The target is a histidine kinase from Bacillaceae, possibly a single domain of it.

Target sequence: MANIDQIREWKQTVYPVLASKVEEFHLIGYDTATIEEVWECLIAKLERKKEVYKLHQLVAAIFNLSVNEYMNWLTISAYTGPNSLESNILLGSEEEK

Starting nanobody, numbered sequentially along the chain like the target: QVQLVESGGGLVQAGGSLRLSCAASGFTIDTYIAYWYRQAPGKEREWVAAIILLLDIPEYADSVKGRFTISRDNAKNTVYLQMNSLKPEDTAVYYCYVGRKGSYWGQGTQVTVSA

Co-folded model of the target and the binder:
């Protein structure tokens, strides 16, 4: 079984597949989807399942990622992550001025 | 509609070679993963090889590495499996499979390797 570090090393190799998936999402109306968000959604899914041994299995996982899974992941990430609000607070670390 | 037509199977002596073909129609294969599987009598179907067509990257089961080569010809919309140094344990029905949306299997082609 490939570990998550190996899977992350494959990102550049599968970049054309990620681009194709993002274009698929754009065509069905999700124009704000990005390669980085799709990739991180996929990584989170794969960490839970631990099913990838070969590169073709990673590619199949990219092809099979549904827009519903992606949108659900985006919603959870926006709600639970230390992302945009904490990033804005960290950018406001200019409070040191 | 999608069709996959396998050909090239037959009877061959151990150490010999065969080349299998899988011709696809009804879709362009260059954005999919193409696979070869095989099934010996009384055994489960096992994965043999895959080619990630968008990337042109092949992968193989350990039992066939160095002996089998998967390839493609986009102009003919066809995937190939070159099988060299064949062994009796390679005897099976070989199936082509293309999977992204919908499961499409070919009819299978018999490969028999005699001692």
């Amino acid at each position: 079984m490939a570990n998550i570090d190996q899977i992350r090393e494959w990102k550049q190799t599968v970049y054309p597949v990620l681009a194709s998936k993002v274009e698929e999402f754009h065509l069905i109306g999700y124009d704000t989807a990005t390669i980085e968000e799709v990739w991180e959604c996929l990584i989170a899914k794969l960490e839970r399942k631990k099913e990838v041994y070969k590169l073709h299995q990673l590619v199949a996982a990219i092809f099979n990622l549904s827009v519903n899974e992606y949108m659900n992941w985006l919603t959870i990430s926006a709600y639970t992550g230390p992302n945009s609000l904490e990033s804005n607070i960290l950018l406001g670390s200019e409070e040191e001025k | 509609q999608v069709q996959l037509v396998e050909s090239g199977g037959g009877l061959v002596q151990a150490g010999g070679s065969l080349r299998l073909s899988c011709a696809a129609s009804g879709f362009t294969i260059d954005t999919y993963i193409a696979y070869w599987y095989r099934q010996a009598p009384g055994k489960e179907r096992e994965w043999v090889a895959a080619i990630i067509l968008l990337l042109d990257i092949p992968e193989y089961a350990d039992s066939v590495k160095g002996r089998f080569t998967i390839s493609r010809d986009n102009a003919k919309n066809t995937v190939y499996l070159q099988m060299n140094s064949l062994k009796p344990e390679d005897t099976a029905v070989y199936y082509c499979y293309v999977g992204r949306k919908g499961s499409y299997w070919g009819q299978g082609t018999q490969v028999t390797v005699s001692a």

Every structure and every effect on binding described here comes from computational prediction, and none has been measured.

Round 1 mutates the binder's Y to R at position 35, in CDR1, and the predicted effect is a large loss of affinity. Y35 rests against the target's H56, whereas the R35 variant cannot be placed on the target with confidence. A flexible, charged side chain is probably a poor substitute for an aromatic ring beside this histidine. The starting design remains the template.

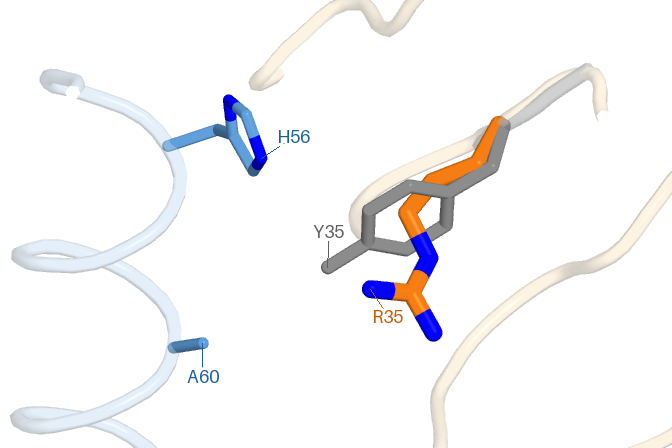
Y to R at position 35, overlaid on the template's pose near target H56 and A60, with the old side chain gray, the new one orange and target residues blue. These views use one predicted model apiece and draw its polar contacts as dashes; some don't hold up in repeat predictions, and the text doesn't count them.

For L to Y at position 55, in CDR2, round 2 predicts that binding falls sharply. The binder's leucine makes nonpolar contact with the target's P16 and V17, and with tyrosine there is no reliable model of the complex. The larger, rigid ring and its hydroxyl may not fit the space that leucine fills.

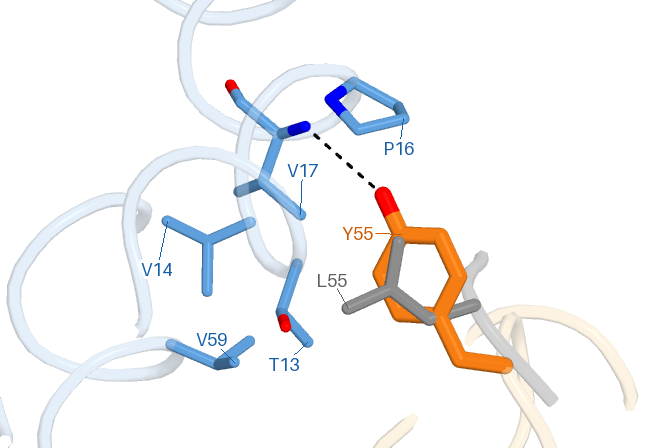
L to Y at position 55, with target T13, V14, P16, V17 and V59.

Carrying I to Q at position 33, in CDR1, the round 3 binder is severely impaired in predicted binding. I33 covers a hydrophobic patch formed by the target's V59, A60 and F63, while the glutamine variant has no dependable placement. A polar amide would likely give up water here without finding a hydrogen-bonding partner.

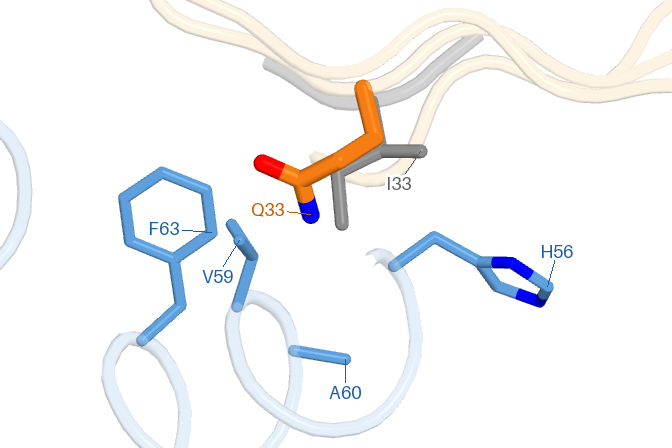
I to Q at position 33, overlaid on the template's pose beside target H56, V59, A60 and F63.

In round 4, K to T at position 101, in CDR3, is predicted to enhance affinity. The lysine has no consistent contact with the target, and the threonine grazes the target's F63 and N64. A short, uncharged side chain may sit more easily at this edge of the site, although such light contact is only a partial explanation. This variant becomes the template.

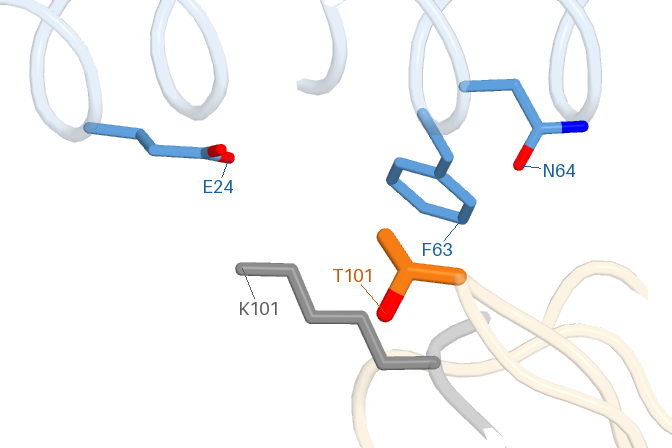
K to T at position 101, with target E24, F63 and N64.

Round 5 tries Y to Q at position 32, in CDR1, and binding is expected to fall. Y32 brushes the target's F63, and glutamine makes no lasting contact. The ring may contribute through that light touch or by supporting the loop that carries the binder's I33.

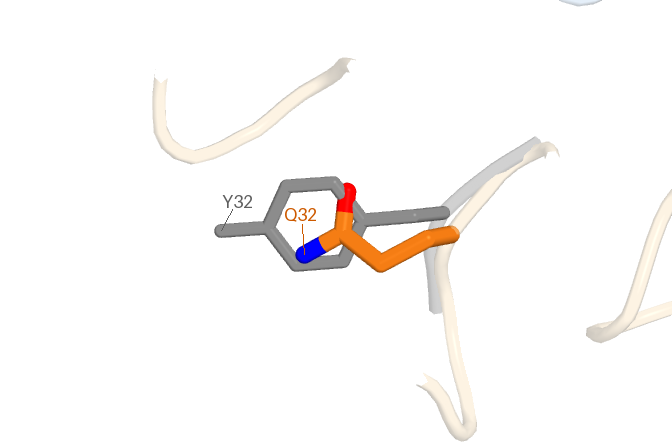
Y to Q at position 32, with no target residue near enough to be drawn.

With I to L at position 52, in CDR2, the round 6 binder is predicted to bind far more weakly than the template. I52 nestles against the target's L55, H56 and V59, but the leucine variant yields no trustworthy complex. The two residues are equal in size and similarly hydrophobic, so the likely issue is shape: isoleucine branches closer to the backbone, which may matter for both the fit and the local fold.

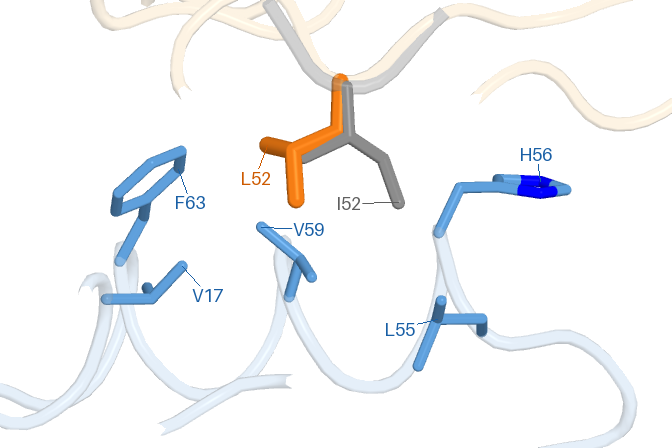
I to L at position 52, overlaid on the template's pose among target V17, L55, H56, V59 and F63.

The round 7 mutation, Y to K at position 32, reduces predicted affinity. Like glutamine, lysine loses the tyrosine's faint contact with the target's F63 and forms nothing steady in its place. Since a neutral and a charged replacement both fall short, the missing ring is a more plausible cause than charge.

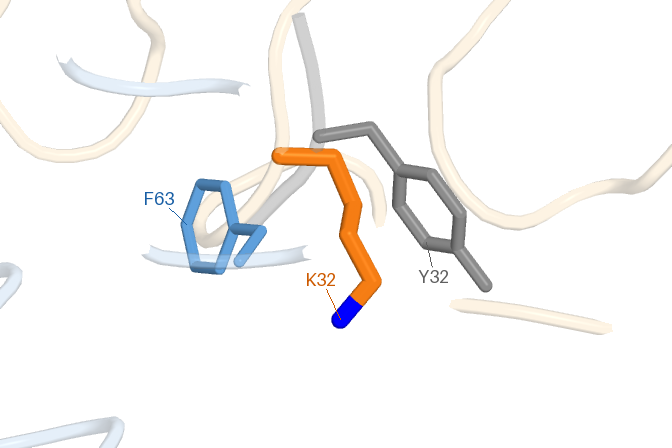
Y to K at position 32, with target F63.

For L to M at position 54, in CDR2, the model expects binding to rise in round 8. The leucine lies against the target's P16 and V17; methionine keeps V17 and exchanges P16 for S20, further along the same helix. Its longer, unbranched side chain may follow the helix surface better while staying nonpolar. M54 joins T101 in the template.

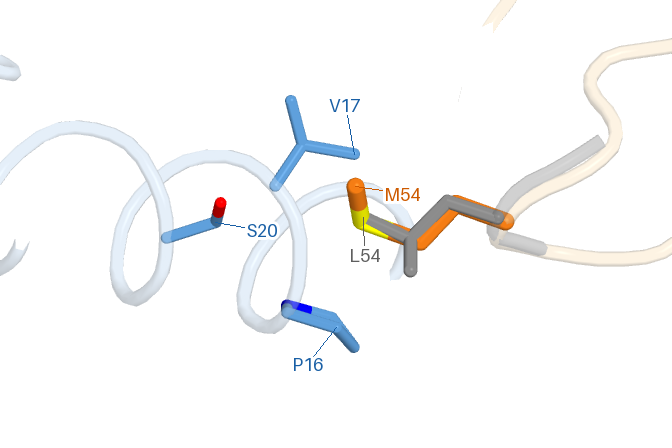
L to M at position 54, with target P16, V17 and S20.

Round 9 repeats I to L at position 52 on the updated template, and predicted binding is again greatly impaired. Isoleucine still sits against the target's L55, H56 and V59, and the leucine variant still cannot be positioned reliably. The nearby M54 of the binder does not appear to relax the demand for this shape.

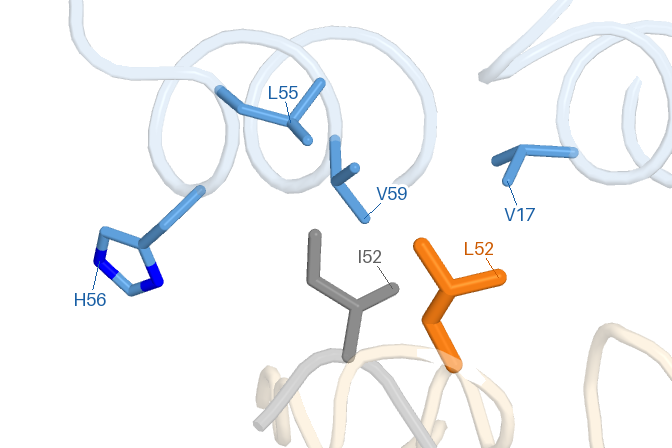
I to L at position 52, with target V17, L55, H56 and V59.

Round 10 returns to Y to R at position 35, which is computed to weaken affinity greatly on this template too. The tyrosine's contact with the target's H56 gives way to an uncertain complex, as in round 1. The gains at binder positions 54 and 101 apparently cannot make up for replacing this ring.

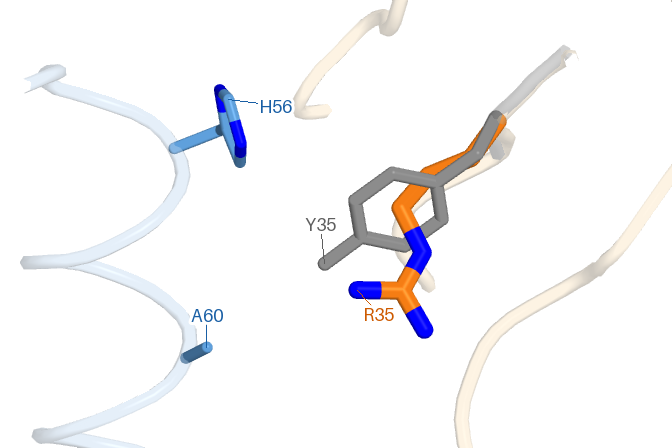
Y to R at position 35, overlaid on the template's pose near target H56 and A60.

For T to R at position 101, in round 11, the model expects binding to drop. Threonine skims the target's F63 and N64, whereas arginine skims E24 and N64, and the binder's M54 picks up contact with F63. Arginine reaches the acidic E24 but forms no predicted salt bridge. Both lysine and arginine thus trail threonine, which suggests that a long, positive side chain suits this position poorly.

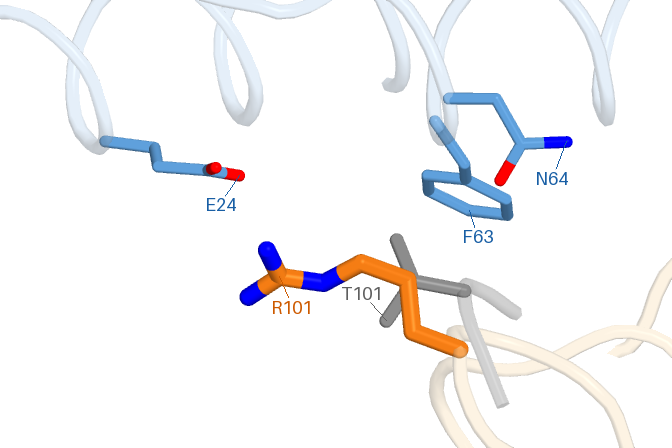
T to R at position 101, with target E24, F63 and N64.

Carrying E to D at position 59, in CDR2, the round 12 binder is weaker in predicted binding. E59 lies along the target's K54 and L55, and hydrogen-bonds to the backbone of the target's L55 and H56 as well as to the histidine itself. Aspartate loses these interactions and forms a salt bridge with the target's K54 instead. Being one carbon shorter, it probably cannot reach the backbone, and the new charge pair does not seem to repay that loss.

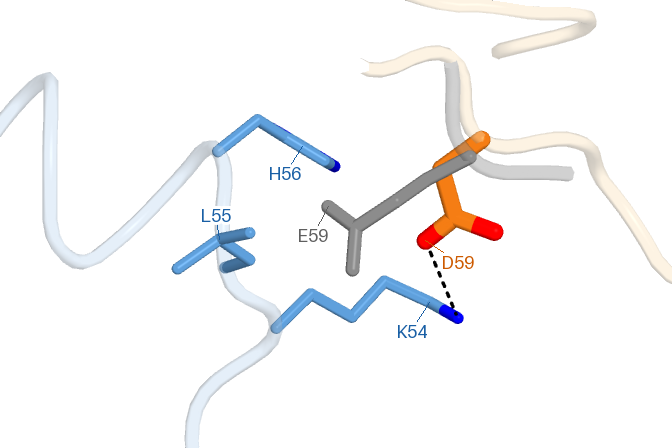
E to D at position 59, with target K54, L55 and H56.

In round 13, Y to L at position 35 brings a large predicted reduction in affinity. Leucine only grazes the target's H56, where tyrosine makes firm contact, and the binder's I33 also loses the contact with H56 that it has in the current template. Taken with the arginine results, this suggests that the position needs the reach and flat face of a ring, and that being hydrophobic is not enough.

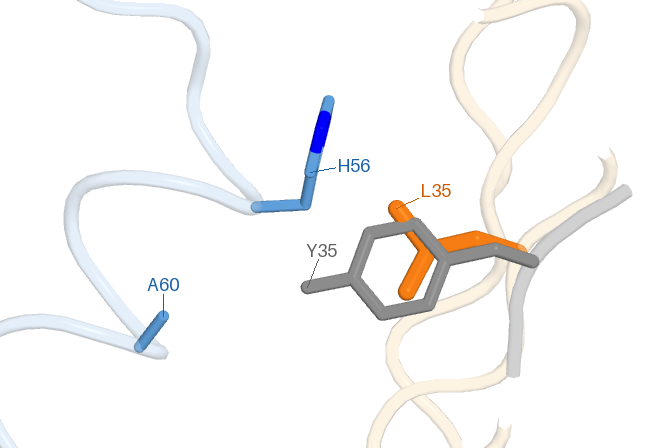
Y to L at position 35, with target H56 and A60.

Round 14 combines I to S at position 33 with L to I at position 55, and binding is expected to fall steeply. In the template, the binder's I33 meets the target's H56, V59, A60 and F63, and its L55 meets the target's V14, P16 and V17. The double variant has no convincing bound arrangement. Serine removes nonpolar bulk at one site while isoleucine shifts the branch point at the other, and the effects cannot be separated.

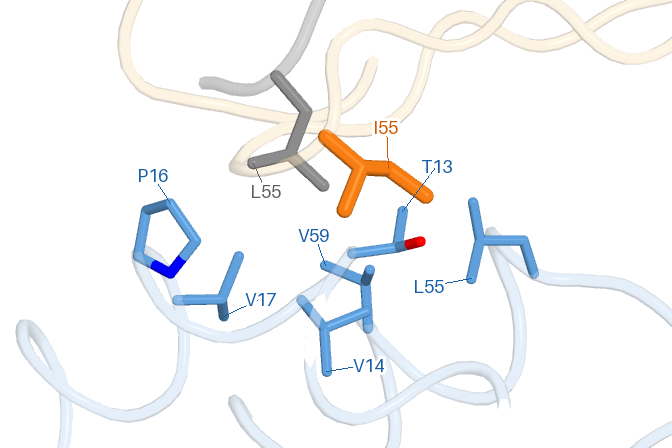
L to I at position 55, overlaid on the template's pose with target T13, V14, P16, V17, L55 and V59.

With L to P at position 55, the round 15 binder is heavily impaired in modelled binding. The leucine's contacts with the target's V14, P16 and V17 give way to a complex that cannot be modelled with confidence. Proline has less reach and constrains the loop backbone. As the larger tyrosine also fares badly, the site appears to favor leucine's particular size and shape.

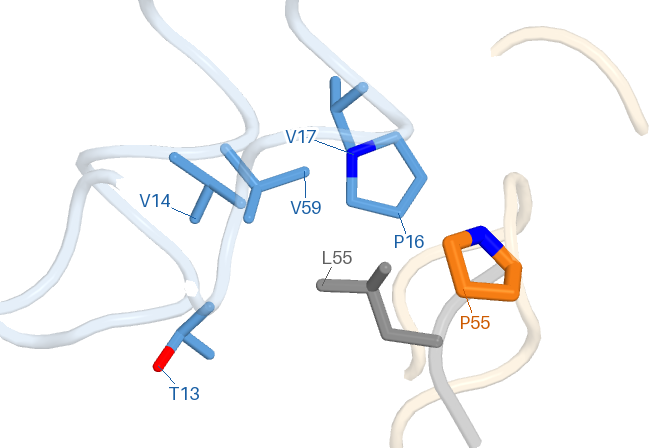
L to P at position 55, with target T13, V14, P16, V17 and V59.

Round 16 pairs D to N at position 56, in CDR2, with S to G at position 103, in CDR3, and together they are predicted to enhance affinity. Neither position makes consistent contact with the target before or after, so the contacts do not explain the gain. Removing a negative charge or freeing a loop backbone could act indirectly, but neither mutation is tested alone. Both enter the template.

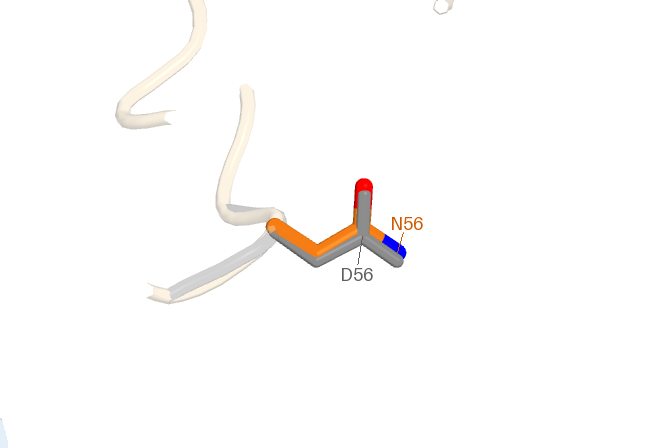
D to N at position 56, with no target residue close enough to be shown.

For D to A at position 30, in CDR1, round 17 predicts that binding holds about level. Neither aspartate nor alanine engages the target steadily, which is consistent with a position outside the interface. The template keeps D30.

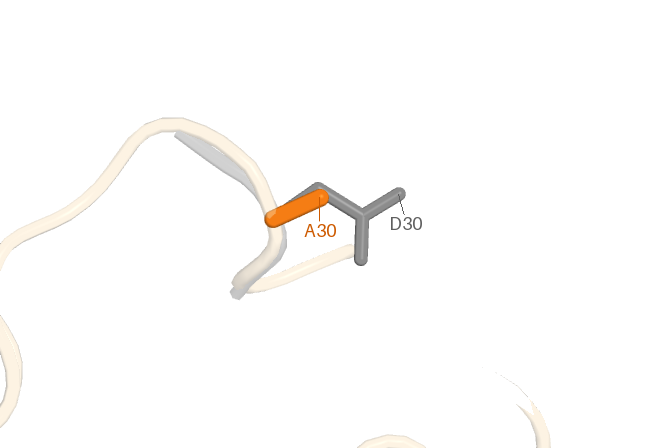
D to A at position 30, with no target residue within drawing range.

The best design overall is the round 16 template, which carries L to M at position 54, D to N at position 56, K to T at position 101 and S to G at position 103. It is predicted to bind far better than the starting nanobody, and its interface is modelled with confidence.

Final sequence: QVQLVESGGGLVQAGGSLRLSCAASGFTIDTYIAYWYRQAPGKEREWVAAIILMLNIPEYADSVKGRFTISRDNAKNTVYLQMNSLKPEDTAVYYCYVGRTGGYWGQGTQVTVSA

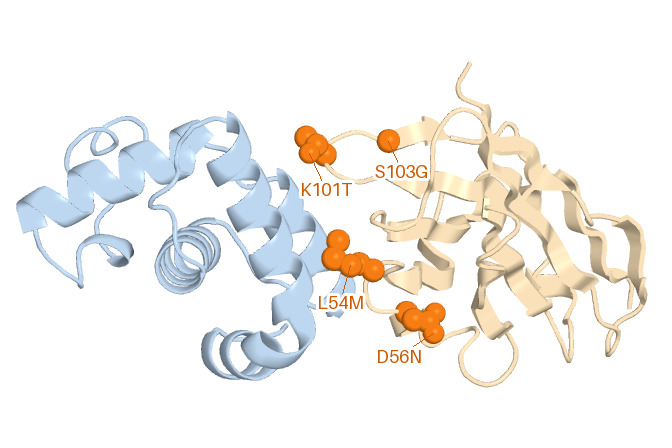
The whole final complex, with the target pale blue, the binder pale orange and side chains that differ from the start as orange spheres.

The predictions favor a binder that fits closely over a largely nonpolar, helical surface of this target. Around the target's H56, L55, V59, A60 and F63, they favor a hydrophobic isoleucine at binder position 33, isoleucine over leucine at 52 and an aromatic tyrosine at 35. The binder's W47, A50 and I57 also line this region, and its R100 lies against the target's F63 in the final model, though none of these is varied. On the target helix bearing V14, P16, V17 and S20, the preferred binder residues are leucine at 55 and the flexible methionine at 54. The polar anchor is the binder's E59, long enough to hydrogen-bond to the backbone of the target's L55 and H56.

At the margins, the predictions favor a small threonine at binder position 101 and a retained tyrosine at 32, with N56 and G103 supported only as a pair and position 30 tolerating alanine. They argue against polar or charged replacements at 32, 33 and 35, a bulky ring or proline at 55, and long basic residues at 101. Even conservative swaps at 52 and 59 lower predicted binding, so shape and reach appear to matter here as much as chemical class.